# Substitutions in a minibinder for Fusobacterium phosphoribosylglycinamide formyltransferase

The target is phosphoribosylglycinamide formyltransferase from Fusobacterium.

Target sequence: MFKIIVLVSGSGTNMLQLIKNDIKIDCIIADRECKAKNIADEYKIDFILLNRDKEISKNLLKIFEKRKPDLIVLAGFLSILDGEILEKYKNKIINIHPSLLPKYGGKGMYGLKVHQAVFKNGDKESGCTVHYVTSDVDAGEIIAQDKVDISMAKSPKEIQKIVLEREWKLLPRVVKELIKKSINN

Starting binder: QTMAELEEDLRDEFYYIKWFAEAENKASGEPLSSAELRARLIAAFYRKHRDQIDAVLATGSTKLVDFMLQ

The two are predicted to dock like this:
Amino acid sequence: MFKIIVLVSGSGTNMLQLIKNDIKIDCIIADRECKAKNIADEYKIDFILLNRDKEISKNLLKIFEKRKPDLIVLAGFLSILDGEILEKYKNKIINIHPSLLPKYGGKGMYGLKVHQAVFKNGDKESGCTVHYVTSDVDAGEIIAQDKVDISMAKSPKEIQKIVLEREWKLLPRVVKELIKKSINN
Amino acid sequence: QTMAELEEDLRDEFYYIKWFAEAENKASGEPLSSAELRARLIAAFYRKHRDQIDAVLATGSTKLVDFMLQ
């Protein structure tokens, strides 16, 4: 059985799309109180709340050693992972980022900030990227990207909405592909 | 945008500023102490977001301040 843990900090809409695409989630872990708890309760999925502090990667590792996940999905998770967890779960941790990486990744590039930068630069395209998580923030190997035309967007929030709808399709597709790869190996 | 949402957005921004500043400070030839770096980051963050932070503080919430002082 392929075990998936999802890490969230907010609304959990990407996580919800995993559920709606018949992807079984073993556990949801949050680094703050957030609306994703309501989704976990509705679908009767285990929910664990951790503090966002310098021990979070060690505490996550303890949970992973107990639950033994095959894949960890960061879906709107704001804490930065570091240390031993990245070595032990190499190639097992993925993130979805709301830009066409390597553009608009790294320092300062989270949430609406990404779309504000895209809008300020006048880009006609944006999109989202699913990539492996490494010690290099937002710079791990890209698994898949989805491009979208934003030339008619009138604000960063319009870009965010357009991109989020693409995230909702891209992330479940990538996760399903990773599950299929594990079965064939 | 509610005051609770504004407070969380400010907390998220300070987290990212602090994380990258600490990494850069550690790599510096003359690193500041943790306390000195924190004080500079808080002062700069307050100058950048004075009106927003003042509005959050007016609600009586301490979540942002407690987070920045950690």

All structures and binding changes here are computed predictions, not laboratory measurements.

## Step 1: Y15→L

Binder Y15, on helix 1, rests against target R52, S79 and I80 and hydrogen-bonds to the I80 backbone. How does Y15→L affect the predicted favourability of binding?

Result: It drops sharply, and the starting design remains the parent. The variant has no reliable placement, possibly because leucine lacks both the ring and the hydroxyl.

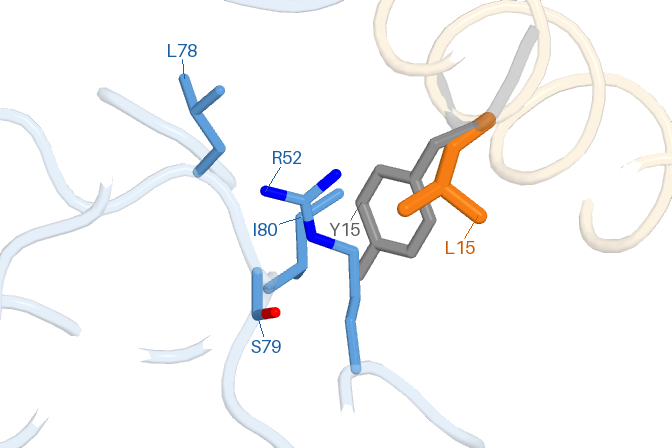
Y15→L overlaid on the parent's pose near target R52, S79 and I80, with the old side chain gray, the new one orange and target residues blue. Here and below, any dashes link polar atoms that lie close in one sampled model; some don't hold up in repeat predictions, and the text doesn't count them.

## Step 2: Y16→H

Binder Y16, on helix 1, contacts target L78 and Y110 and hydrogen-bonds to the L78 backbone. Does Y16→H raise predicted binding?

Result: It does, and this variant becomes the parent. Histidine still touches target Y110 but trades L78 for K107 and G108, hydrogen-bonding to the G108 backbone. A smaller polar side chain may suit this loop better.

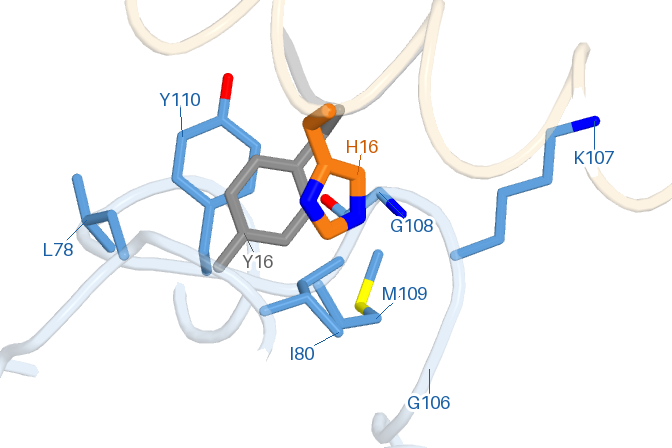
Y16→H beside target L78, K107, G108 and Y110.

## Step 3: H16→N

Binder H16 lies against target K107, G108 and Y110, bonded to the G108 backbone. Does H16→N weaken or strengthen the modelled association?

Result: It strengthens it, and N16 is carried forward. Asparagine keeps the bond to target G108 and the Y110 contact, while binder Q70 gains a hydrogen bond to the target R52 backbone. The compact amide may let the binder settle more comfortably.

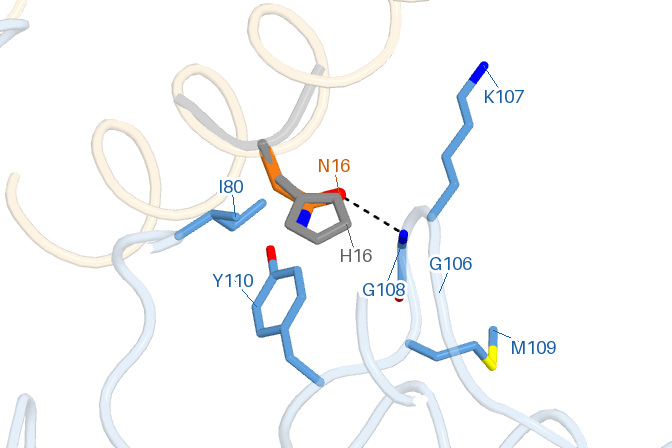
H16→N beside target K107, G108 and Y110.

## Step 4: D12→V

Binder D12, on helix 1, forms salt bridges with target R32 and R52 and touches L78. What is the expected effect of D12→V?

Result: It is expected to diminish binding greatly, so D12 stays. No dependable complex emerges, plausibly because nonpolar valine offers the arginines neither charge nor hydrogen bonds.

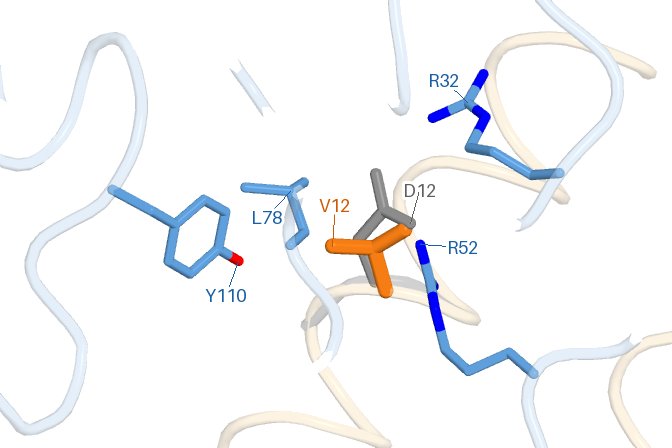
D12→V overlaid on the parent's pose near target R32, R52 and L78.

## Step 5: E5→H

Binder E5, early in helix 1, forms a salt bridge with target K35. True or false: E5→H boosts predicted affinity?

Result: False; predicted affinity falls, and E5 stays. Histidine makes no lasting target contact, so the lost charge pairing is the likely cost.

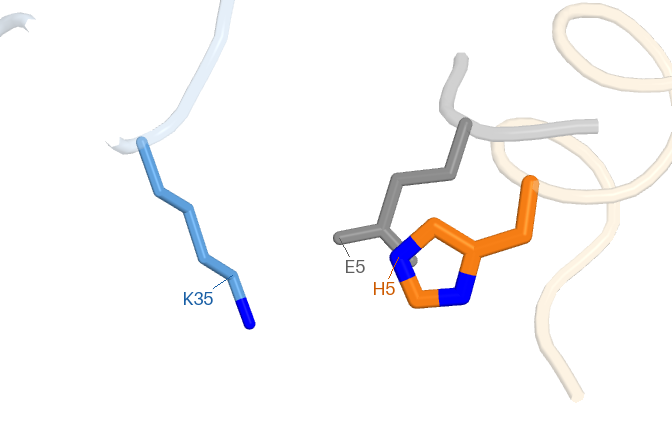
E5→H beside target K35.

## Step 6: Y15→L with N16 present

In this parent, binder Y15 contacts target R52 and S79 and bonds to the I80 backbone. Is it true that Y15→L leaves predicted binding unaffected?

Result: No, it drops steeply, and Y15 stays. Again the binder cannot be placed reliably, suggesting that its N16 cannot offset losing tyrosine's contacts.

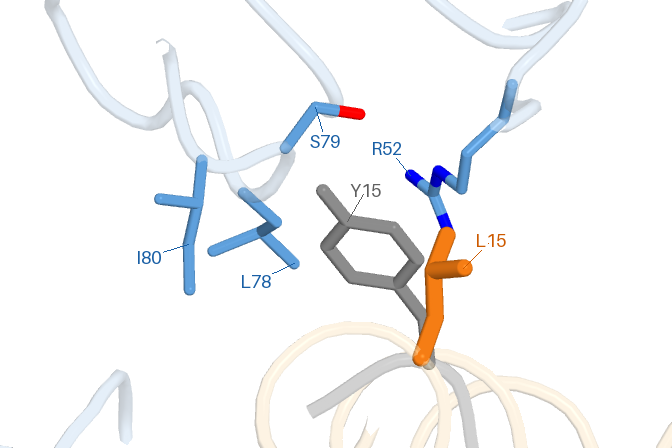
Y15→L beside target R52, S79 and I80.

## Step 7: F67→E

Binder F67, on helix 3, leans against target R52. How does F67→E affect the computed favourability of binding?

Result: It goes far down, and the parent stands. The bound arrangement becomes uncertain. Although glutamate could pair with arginine, the ring may be needed to cover target R52 or support the binder's fold.

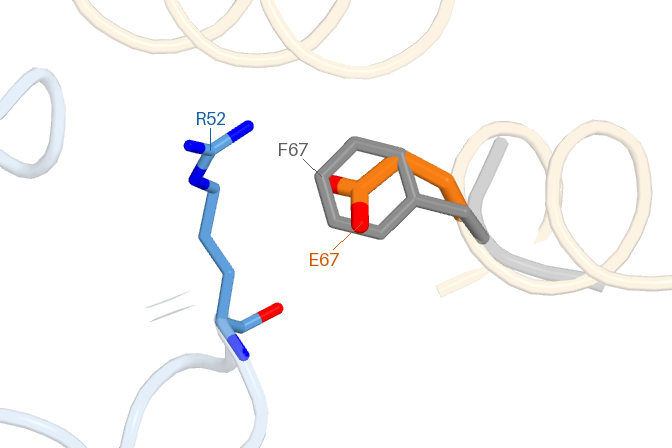
F67→E overlaid on the parent's pose near target R52.

## Step 8: F20→I

Binder F20, on helix 1, nestles among target I80, G106, K107 and V137. Does F20→I raise predicted binding?

Result: It doesn't; it lowers it greatly, and F20 stays. No convincing placement is found. Isoleucine is hydrophobic too, but its shorter, branched shape probably cannot span this patch.

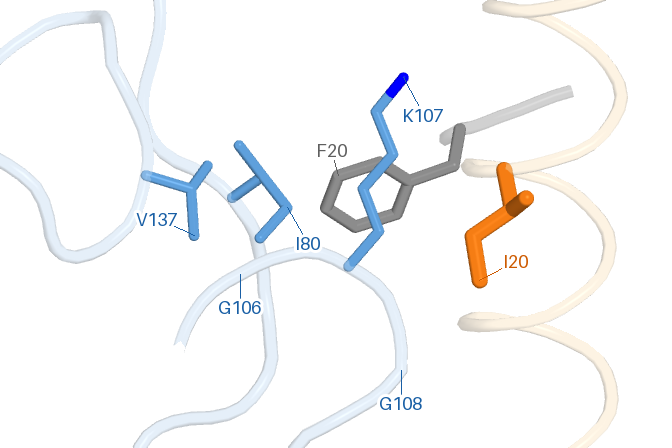
F20→I beside target I80, G106, K107 and V137.

## Step 9: D12→Y

Binder D12 pairs with target R32 and R52 and touches L78. Does D12→Y weaken or strengthen the modelled association?

Result: It weakens it, and the parent is kept. Tyrosine loses both salt bridges but contacts target R52 and L78, hydrogen-bonding to the L78 backbone. Target R52 gains a salt bridge with binder E8 while losing binder F67 and Q70. The new contacts may partly compensate, making this milder than valine.

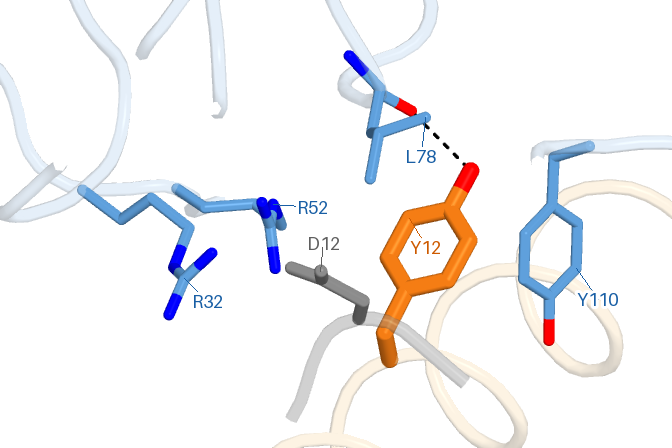
D12→Y beside target R32, R52 and L78.

## Step 10: R11→E

Binder R11, on helix 1, only grazes target R52. In short, what effect is expected from R11→E?

Result: It is expected to enhance binding, and E11 joins the parent. Glutamate also just brushes target R52, while binder D12 gains contact with target Y110. Direct contacts explain little; replacing a positive charge near an arginine may relieve repulsion.

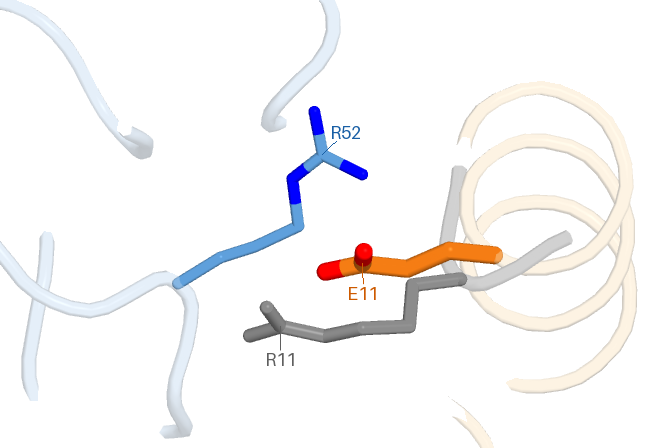
R11→E beside target R52.

## Step 11: Y15→F

Binder Y15 contacts target R52, S79 and I80 and bonds to the I80 backbone. True or false: Y15→F boosts predicted affinity?

Result: False; predicted affinity plunges, and Y15 stays. No trustworthy complex emerges. Only the hydroxyl is removed, which suggests that its hydrogen bond is central.

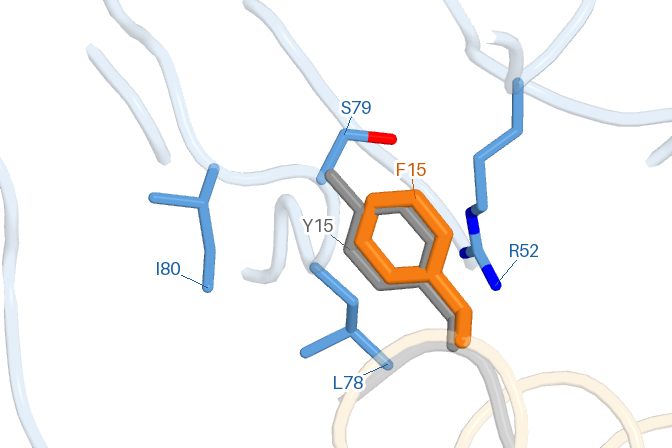
Y15→F overlaid on the parent's pose near target R52, S79 and I80.

## Step 12: F67→D

Binder F67 still rests on target R52. Is it true that F67→D leaves predicted binding unaffected?

Result: No, it falls heavily, and F67 stays. As with glutamate, placement is uncertain, so negative charge seems a poor substitute for this ring.

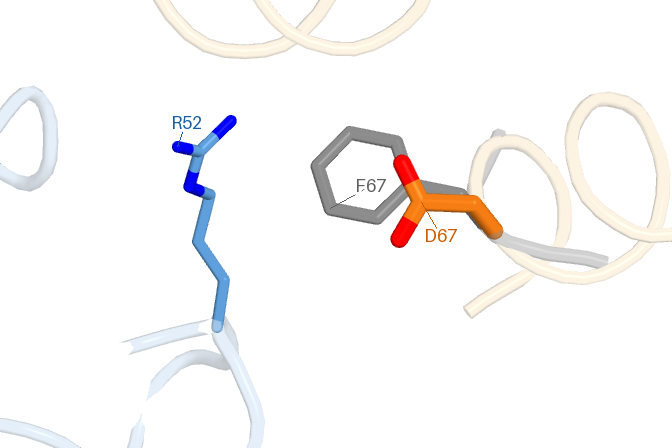
F67→D overlaid on the parent's pose near target R52.

## Step 13: F20→L

Binder F20 spans target I80, G106, K107 and V137. How does F20→L affect the predicted favourability of binding?

Result: It goes far down, and the parent stands. Leucine reaches only target K107. Together with isoleucine, this suggests that the ring's breadth matters beyond simple hydrophobicity.

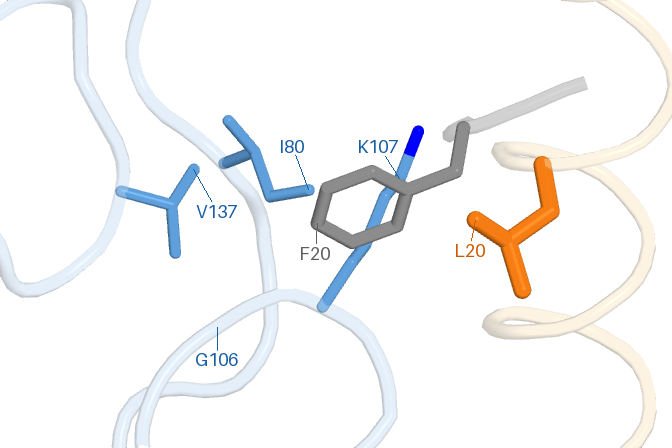
F20→L beside target I80, G106, K107 and V137.

## Step 14: D12→E

Binder D12 bridges target R32 and R52 and touches L78 and Y110. Does D12→E raise predicted binding?

Result: It doesn't; it lowers it greatly, and D12 stays. The variant has no reliable placement despite keeping the charge. The extra methylene may misalign the carboxylate without offering tyrosine's alternative contacts.

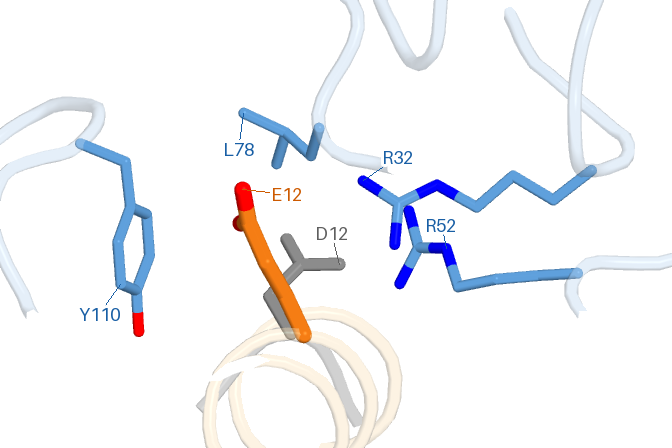
D12→E overlaid on the parent's pose near target R32, R52, L78 and Y110.

## Step 15: Y15→H

Binder Y15 lies against target R52, S79 and I80, bonded to the I80 backbone. Does Y15→H weaken or strengthen the modelled association?

Result: It weakens it greatly, and the parent is kept. The binder shifts, and histidine holds no consistent target contact. It is probably too short to reproduce tyrosine's hydrogen bond.

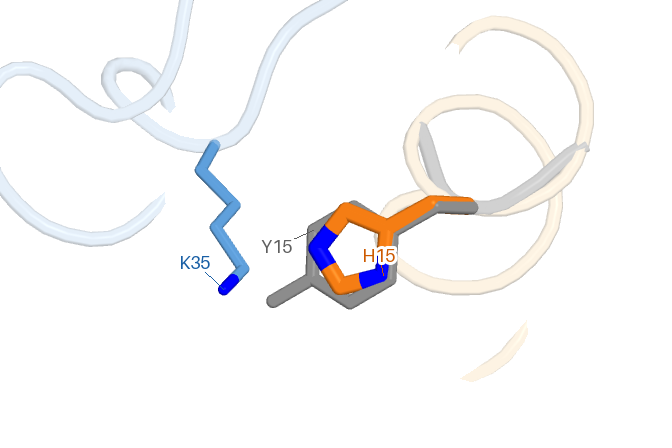
Y15→H with the parent overlaid on the variant's pose, showing target K35.

## The best design: R11→E/Y16→N

The best variant in this series carries R11→E/Y16→N and is predicted to bind far better than the starting design.

Final binder: QTMAELEEDLEDEFYNIKWFAEAENKASGEPLSSAELRARLIAAFYRKHRDQIDAVLATGSTKLVDFMLQ

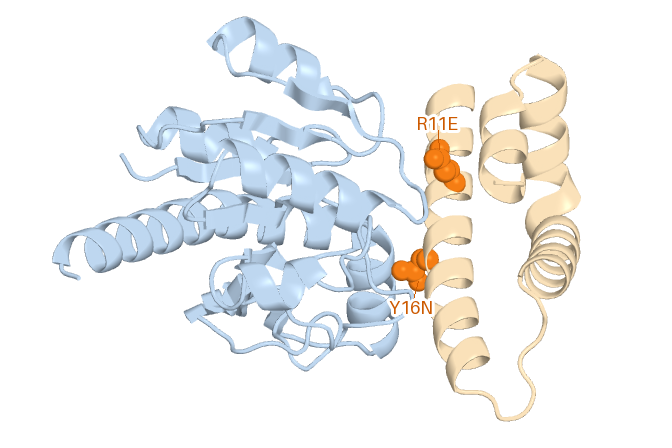
The whole final complex, with the target pale blue, the binder pale orange and the R11→E/Y16→N side chains as orange spheres.

## What this target wants

The predictions favor a binder whose helix 1 meets the target's loops with closely fitted side chains: aspartate at 12 for target R32 and R52, tyrosine at 15 for the I80 backbone, and phenylalanine at 20 across I80, G106, K107 and V137. At binder position 16, they favor a compact hydrogen-bonding partner for target G108, with asparagine ahead of histidine and histidine ahead of tyrosine.

Around this core, they favor binder E5 by target K35, and binder E11 and F67 by target R52. Other modelled contacts are untested by substitution: binder E8 with target R32, binder E13 with target Y110 and K113, binder W19 with target I80 and V137, binder E24 with target K107, and binder Q70 with the target R52 backbone.

The predictions argue against acids at binder position 67, branched aliphatic residues at 20, and giving up the salt bridges at 5 or 12. Even conservative substitutions such as D12→E and Y15→F carry large predicted costs, so length and hydrogen-bond geometry appear to matter alongside chemical class.